# A helical minibinder on the sheet of a DUF4367 domain

The surface covered by this binder is a stretch of β-sheet, with its bordering loops and a short helix, on a DUF4367 domain-containing protein from Paenibacillus. Aromatic and aliphatic side chains lie there among charged ones. The binder has 66 residues in three helices and meets the target mainly through helix 3, with help from helix 1.

Target sequence: MLKSIALSLSILTHAVFGFSISDDTKIQELRKNITFKLFTPSYFDTATNYEIKIPAQIEKNMPEVKDVIINYFDSKGEYVFGVTQIKSFSFEPRGEQVIINGVKGWYEPYLGKEPTGARLKWIQSGTYLELDTINLSKDSLLRIAKSMKIIK

Starting binder sequence: MLTFEERAELLERVFQHVERIANGEIPIDDVLEAVREERPDITDNDLAFLRVELSKQVDIYRRYRQ

Predicted complex (target, then binder):
């Protein structure tokens, strides 16, 4: 069951140009089972395609959609950035404080043996938002973060 | 560079280790090194993508673990 869901998500890449994620059929279905606001960027840097992922449930049972991940890829299929969205929670601030749409956010590189890029975390209107990237600059991540709009 | 299908397959394989990584039983980098050994032609960018996604799943597992 989880295997087929993951394979289905990898097949369903969609172009970002000329198409709103708000009109995406998968997003419309997911909204029925989500208790927090979802967001989409309006600035995408070099990304031209996206893929929506729902993380596998580790605790089995009737699934509630608790996390939504949207990954963005360029025209060569290379990963550009990802957006993780979760109902808000308290997290330990780490890294450099920034301001995103009037709220505090936190910018830091990944911690690990190999550089894996950077993260940007903040809470917007009750949703925890995390941007992840391998190659985007801090300024590009901030532009993406500042472009986030609620999906109605 | 990996295709979308190859990335999905590798993600499913590395995601099988999420619980063990989250519980400190194996290091995340050991899982990624096993991928590189099996596929020595994998690019650094593709391997970093796997690491980012696996790290997210580990964080999600830890968040909902009681």
């Amino acid at each position: 069951m989880l295997k087929s869901i993951a394979l289905s998500l990898s097949i369903l890449t969609h172009a970002v140009f000329g198409f709103s994620i708000s009109d995406d059929t998968k997003i419309q279905e997911l909204r029925k089972n989500i208790t927090f606001k979802l967001f989409t960027p309006s600035y995408f840097d070099t990304a031209t395609n996206y893929e929506i992922k729902i993380p596998a449930q580790i605790e089995k049972n009737m699934p509630e959609v608790k996390d939504v991940i949207i990954n963005y890829f360029d025209s060569k299929g290379e990963y550009v950035f990802g957006v993780t969205q979760i109902k808000s929670f308290s997290f330990e601030p780490r890294g450099e404080q920034v301001i995103i749409n009037g709220v505090k956010g936190w910018y830091e590189p990944y911690l690990g043996k190999e550089p894996t890029g950077a993260r940007l975390k903040w809470i917007q209107s009750g949703t925890y938002l995390e941007l992840d990237t391998i190659n985007l600059s801090k300024d590009s991540l901030l532009r993406i973060a500042k472009s986030m709009k609620i999906i109605k | 560079m990996l295709t979308f299908e190859e990335r999905a397959e590798l993600l499913e394989r590395v995601f099988q280790h999420v619980e063990r990584i989250a519980n400190g039983e194996i290091p995340i980098d050991d899982v990624l090194e096993a991928v590189r050994e099996e596929r020595p032609d994998i690019t650094d960018n593709d391997l970093a993508f796997l690491r980012v996604e696996l790290s997210k799943q580990v964080d999600i597992y830890r968040r909902y673990r009681q």

All structures and outcomes here are computed predictions that have not been tested by experiment. Each trial places one or more mutations in the template, the best binder up to that point, and is compared with it. The starting binder is the first template.

## The contact faces of helices 1 and 3

Trial 1 makes I60L, and the rank is essentially unchanged. The binder's I60 lies against target P55 and D67, whereas leucine keeps only D67. The salt bridge from binder R63 to target D67 also disappears. Moving the side chain's branch point alters local packing without a net benefit, so isoleucine stays.

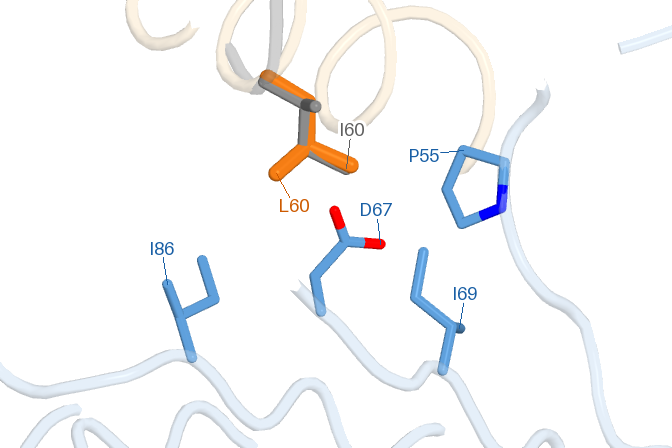
I60L beside target P55, D67, I69 and I86, with the old side chain in gray, the new one in orange and target residues in blue. These views use one predicted model apiece and draw its polar contacts as dashes; the discussion ignores those that don't recur across predictions.

In trial 2, R36K/A48T/Q66R ranks lower and is dropped. Binder positions 36 and 66 make no lasting contact with the target before or after. In helix 3, threonine touches target I134 as alanine did, while binder V52 loses target Y110. A β-branched residue may be awkward at position 48, but the three mutations cannot be separated.

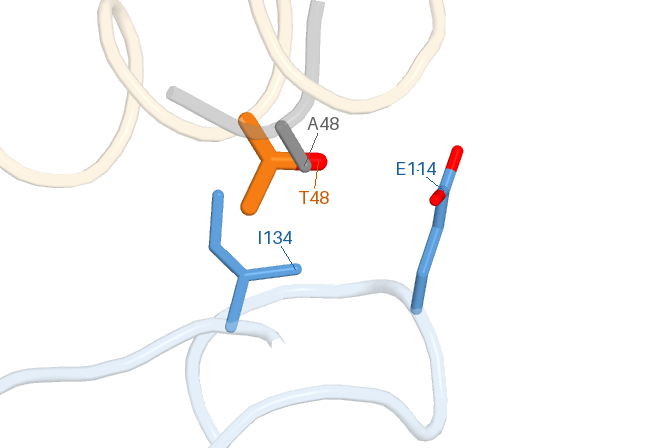
A48T with target E114 and I134.

Trial 3, E12S, leaves the rank about where it was. In helix 1, E12 rests against target A6, and the shorter serine has no stable partner. Binder F4 also loses target F73, and binder V52 loses target Y110. These contacts appear dispensable here, though the template keeps E12.

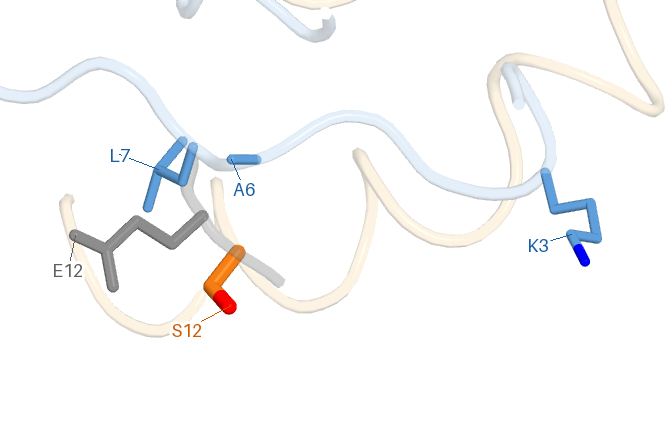
E12S near target K3, A6 and L7.

F49L, in trial 4, is computed to be roughly neutral. From helix 3, leucine meets the same target rings as phenylalanine, F73 and Y79, suggesting that this patch needs a hydrophobic partner but not necessarily an aromatic one. Nearby, binder R7 trades its hydrogen bond to the target G77 backbone for a salt bridge with target E51. F49 is retained.

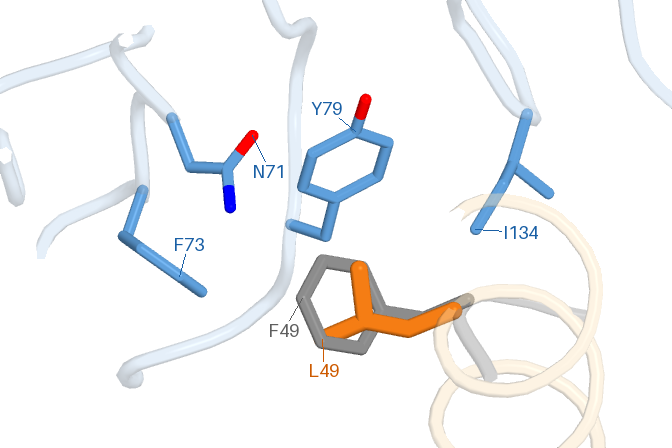
F49L among target N71, F73, Y79 and I134.

Trial 5 combines F4L/R7A/Q57M and is predicted to destabilize the complex. Binder F4 lies against target T13 and F73, but leucine meets target A15 instead. Alanine cannot replace the hydrogen bond from R7 to the target G77 backbone, and methionine at binder position 57 finds no regular partner. The binder settles in a different position, plausibly because helix 1 has lost its hold. None of the mutations is kept.

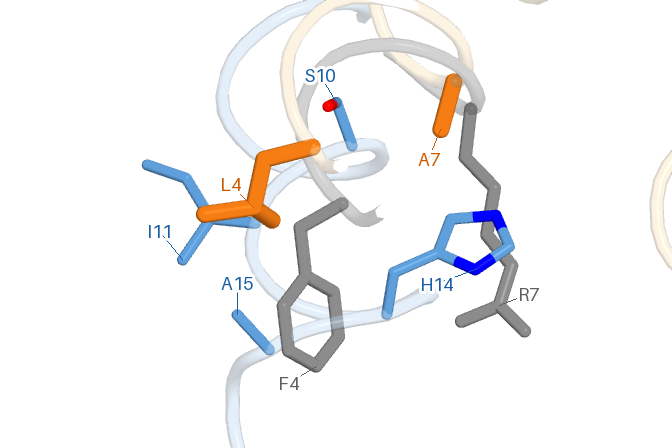
F4L/R7A near target S10, I11, H14 and A15, with the old binder laid onto the new pose.

## The middle and far end of helix 3

R36V/I60T/R63F ranks worse in trial 6 and is discarded. Binder position 36 remains out of contact. Threonine at 60 exchanges target P55 and D67 for target Q57. Phenylalanine at 63 still touches target F89 but cannot form the salt bridge that arginine makes with target D67. That bridge also vanished in trial 1 without a penalty, so its loss may not be the whole explanation.

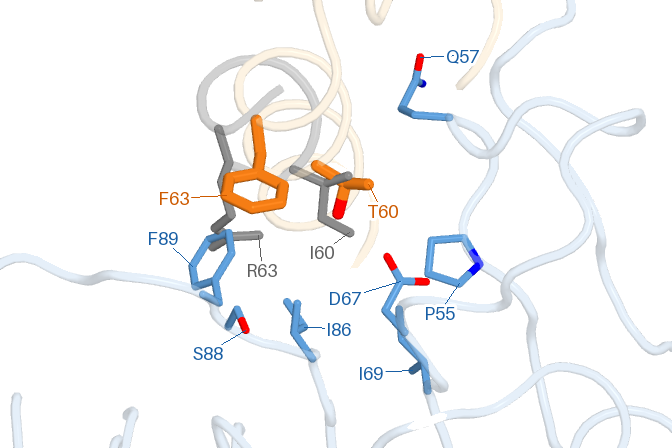
I60T/R63F with target P55, Q57, D67, I69, I86, S88 and F89.

Trial 7 introduces N45I/K56R/R65N, with no appreciable change in rank. Arginine at 56 preserves the lysine's salt bridge to target D132, reaches target I69 and hydrogen-bonds to target N71, Y79 and T84. Isoleucine at 45 rests on target I134, and asparagine at 65 only brushes the target. The binder also moves, and its F4 loses target F73. Extra hydrogen bonds do not guarantee a better design, and the template stands.

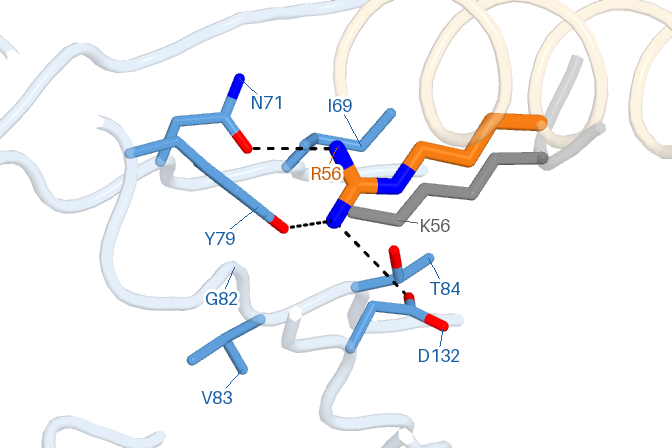
K56R with target I69, N71, Y79, T84 and D132 among the surrounding residues.

In trial 8, V52I/Q57E/Y61V ranks higher and becomes the template. Binder Q57 only skims the target, whereas glutamate forms a salt bridge with target K53. Isoleucine at 52 keeps the contact with target D132 but not Y110, and valine at 61 meets target L2. The new charge pair is an attractive explanation, although the gain belongs to the three mutations together.

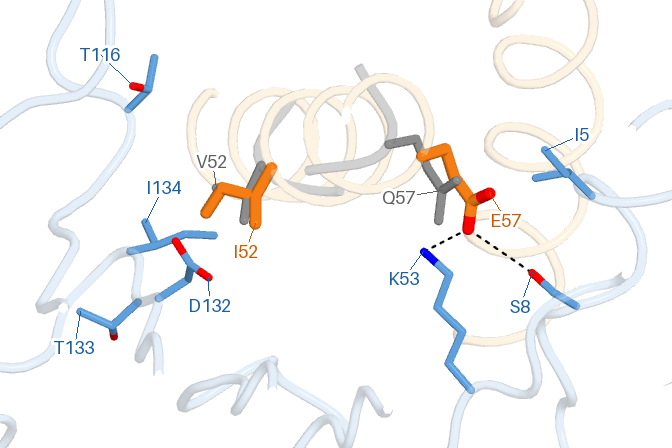
V52I/Q57E with neighbors that include target K53, D132, T133 and I134.

## Helix 1 and the N-terminus

The rank holds steady with L11R in trial 9. Binder L11 touches target L9, and arginine gives this up to sit near the like charge of target K53. Meanwhile, binder K56 gains a hydrogen bond to target T84 and a salt bridge with target E130, but also approaches target R119. Gains and losses may cancel, and leucine remains.

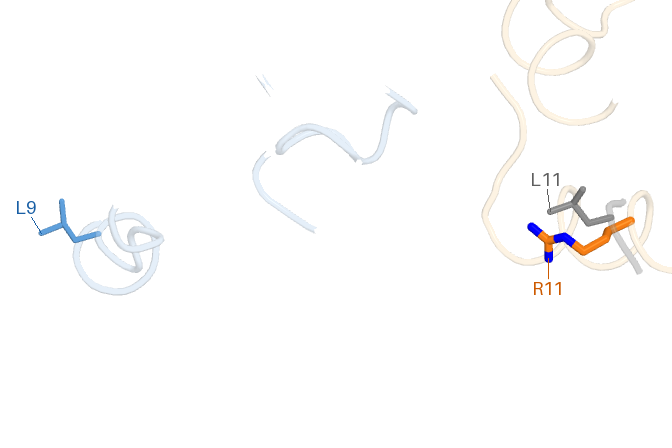
L11R beside target L9.

Trial 10 tests M1N, which is computed to be neither favorable nor unfavorable. The binder's first residue goes from resting against target E78 to hydrogen-bonding with it. This terminal position seems to accept either kind of contact, and the mutation is not carried forward.

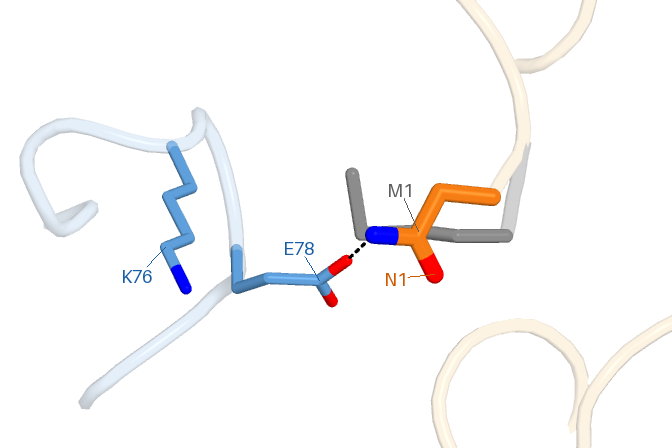
M1N with target K76 and E78.

## Helix 3 along the sheet and its loops

Trial 11, E53N/E57Q/Y64R, ranks lower and is set aside. Binder E53 and E57 each form a salt bridge with target K53, and the amides remove both, although N53 keeps the hydrogen bond to target N71. Arginine at 64 retains the tyrosine's contacts with target K66 but loses target M62. It pairs with target D67 while binder R63 loses that partner, and the binder repositions. Either the lost acids or the lost ring could be responsible.

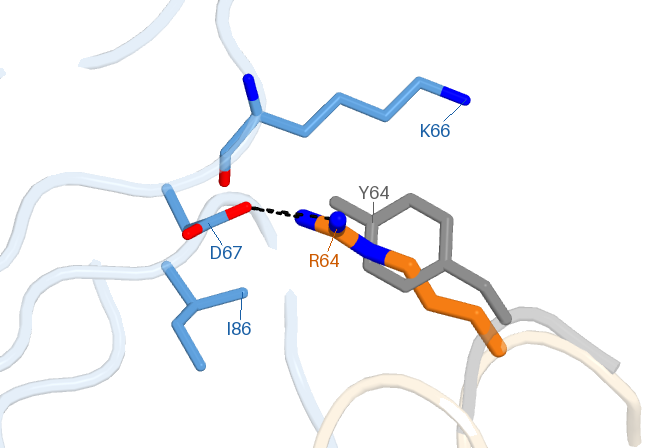
Y64R with target K66, D67 and I86, with the old binder laid onto the new pose.

A48G, the single mutation of trial 12, is predicted to stabilize the complex and enters the template. Alanine presses against target I134, while glycine scarcely reaches it. Elsewhere, binder R7 gains target F73, binder N45 gains target E78, and binder D46 no longer sits near the like charge of that glutamate. Glycine usually costs helix stability, but removing the methyl group may let this end of helix 3 seat better. That reading also fits the lower rank of the variant containing the larger threonine.

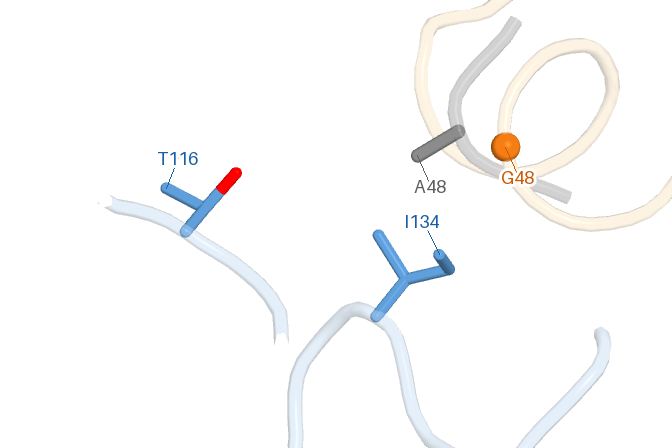
A48G beside target T116 and I134.

Trial 13 makes I60A, which ranks better and is adopted. Alanine keeps the isoleucine's contact with target P55. Binder K56 now reaches target I69, and binder E57 lies against target P55 and hydrogen-bonds to the backbone of target A56. A small side chain probably lets its neighbors approach the target, an opportunity that the leucine and threonine tried earlier may be too bulky to offer.

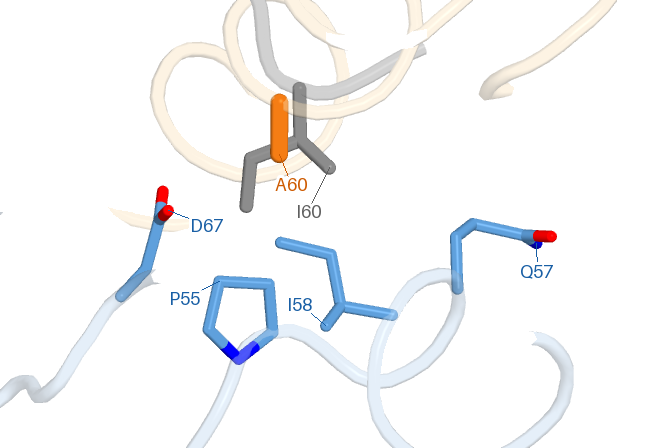
I60A with target P55, Q57, I58 and D67.

In trial 14, L11Y/R51P/S55A ranks far lower and is rejected. All three original residues touch the target only lightly. Tyrosine and alanine make no lasting contact, while proline meets target P115. Proline lacks a backbone NH and tends to distort a helix, so its place inside helix 3 is the likeliest cause, though it is not tested alone. Contacts are lost at distant sites, including binder R7 with target G77 and binder R63 with target F89.

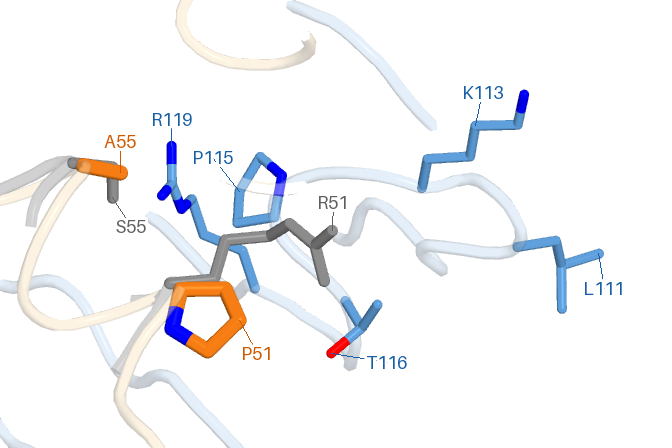
R51P/S55A near target L111, K113, P115, T116 and R119.

## The aromatic patch and the polar strands

R7I is computed to be unfavorable in trial 15, so arginine stays. Binder R7 lies against target F73 and donates a hydrogen bond to the target G77 backbone, and isoleucine does neither. Because this mutation is made alone, it shows that position 7 matters. Both reach and a hydrogen-bond donor seem useful, and the alanine of trial 5 lacks them too.

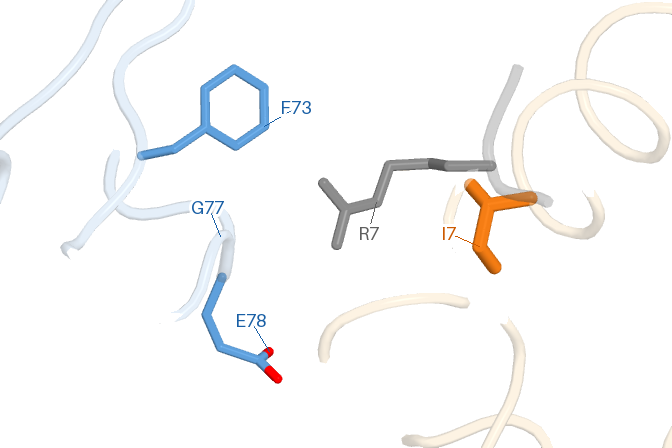
R7I with target F73, G77 and E78.

Trial 16 brings M1R/E53I/E57L, which ranks much worse and is not kept. Isoleucine at 53 loses the salt bridge with target K53 and the hydrogen bond to target N71. Leucine at 57 gives up hydrogen bonds to the backbone of target A56 and Q57, meeting target L9 and I11 as the binder changes position. Arginine at 1 hydrogen-bonds to the target K76 backbone. The likely lesson is that hydrophobic side chains leave this polar region without partners.

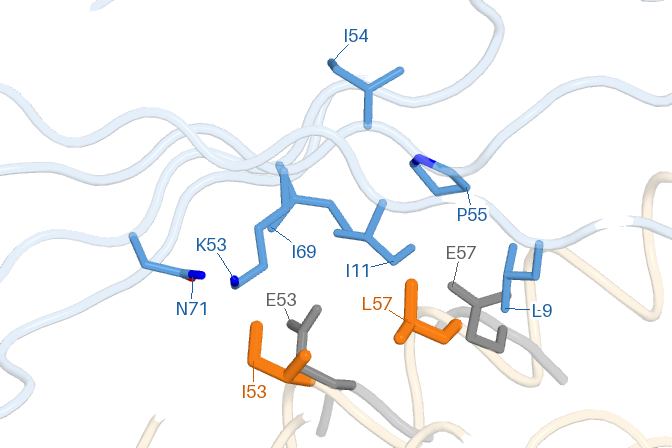
E53I/E57L with target L9, I11, K53, I54, P55, I69 and N71.

With D59H, trial 17 ranks about level with the template. Binder D59 only grazes target R119, and histidine makes no persistent contact. Opposite charges that meet so loosely appear to contribute little. The aspartate is left in place.

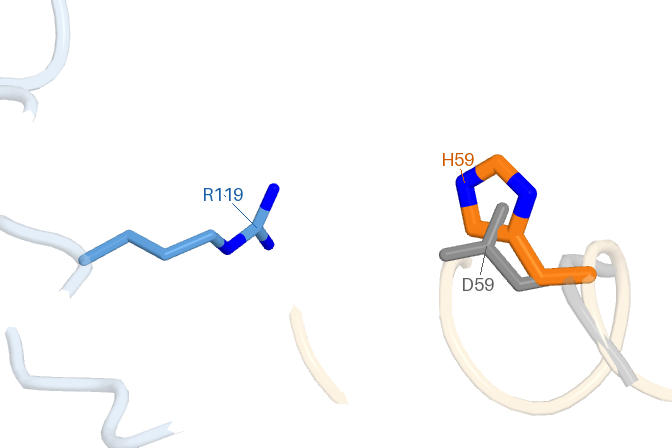
D59H near target R119.

Trial 18, M1P/L32M/E53N, ranks higher, and all three mutations join the template. Proline at the N-terminus, outside the helix, largely withdraws from target K76 and E78, and position 32 stays out of contact. Asparagine at 53 gives up the salt bridge with target K53 but keeps the hydrogen bond to target N71. Binder N45 gains a hydrogen bond to target N135, binder F49 reaches target N71, and binder K56 reaches target T84. E53N also appeared in the lower-ranking trial 11, so it cannot take sole credit, but a negative charge is evidently not required here.

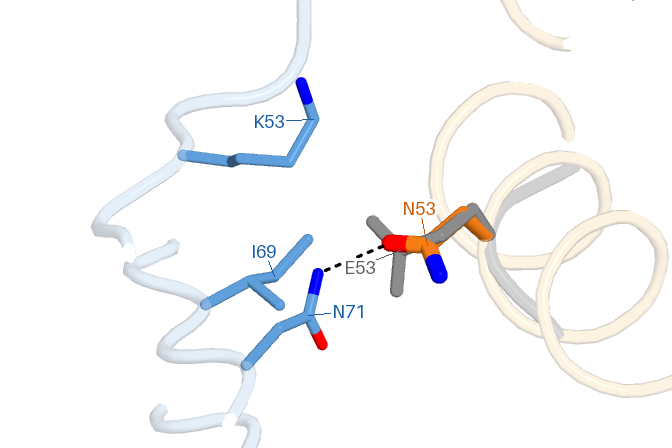
E53N with target K53, I69 and N71.

In trial 19, D44E/R63K/Y64F is predicted to destabilize the complex strongly and is discarded. Binder position 44 remains marginal, and lysine at 63 keeps the arginine's contacts with target D67 and F89. The main change is at 64. Tyrosine nestles among target I58, M62, K66 and D67 and hydrogen-bonds to D67, whereas phenylalanine touches only target Q57. The missing hydroxyl is the leading suspect, since it may hold the ring in place, but the mutation is not isolated.

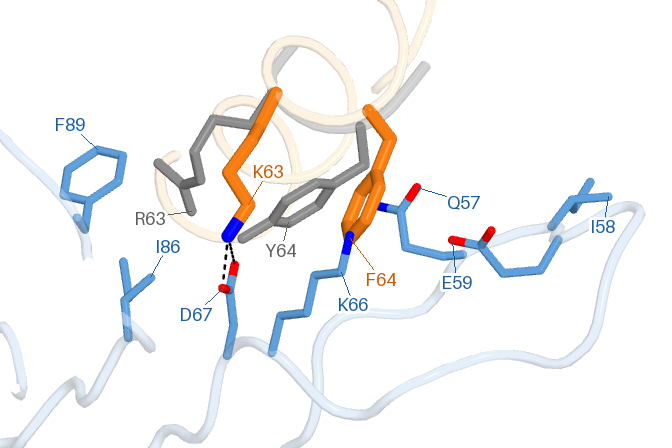
Y64F/R63K with target Q57, I58, E59, K66, D67, I86 and F89.

## What the target surface favors

The best design is the template from trial 18, which carries M1P/L32M/A48G/V52I/E53N/Q57E/I60A/Y61V. It ranks far higher than the starting binder, and its interface is predicted with confidence.

Final binder sequence: PLTFEERAELLERVFQHVERIANGEIPIDDVMEAVREERPDITDNDLGFLRINLSKEVDAVRRYRQ

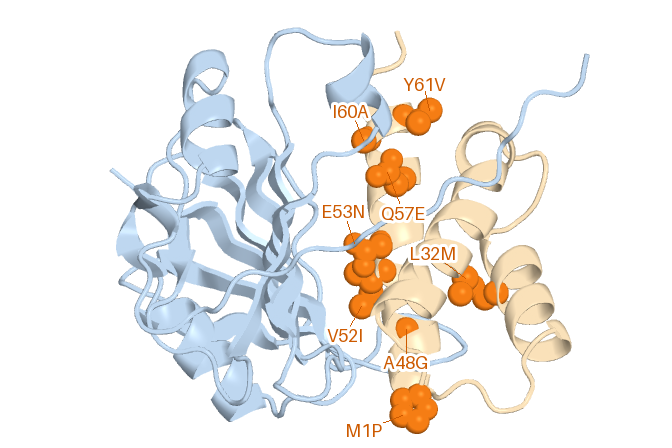
The final complex, with the target in pale blue, the binder in pale orange and side chains that differ from the start as orange spheres.

The predictions favor a binder that covers target F73 and Y79 with hydrophobic side chains. Binder F4, F49 and I52 do this, and leucine is tolerated at 49. Beside them, position 7 favors arginine, which reaches the target G77 backbone, while binder N45 hydrogen-bonds to target N135 and the Y79 backbone.

The middle of helix 3 favors polar groups: a hydrogen-bonding residue at 53 for target N71, a positive charge at 56 for target E130 and D132, and glutamate at 57 for the backbone of target A56. At the far end, the favored arrangement has a basic residue at 63 and tyrosine at 64, both engaging target D67. The best-supported gains come from small side chains, glycine at 48 facing target I134 and alanine at 60 facing target P55.

The predictions argue against added bulk at 48, a large side chain at 60, and a short nonpolar residue at 7. Less certainly, because these mutations come in combinations, they also argue against hydrophobic residues at 53 and 57, replacing the tyrosine at 64, and proline within helix 3.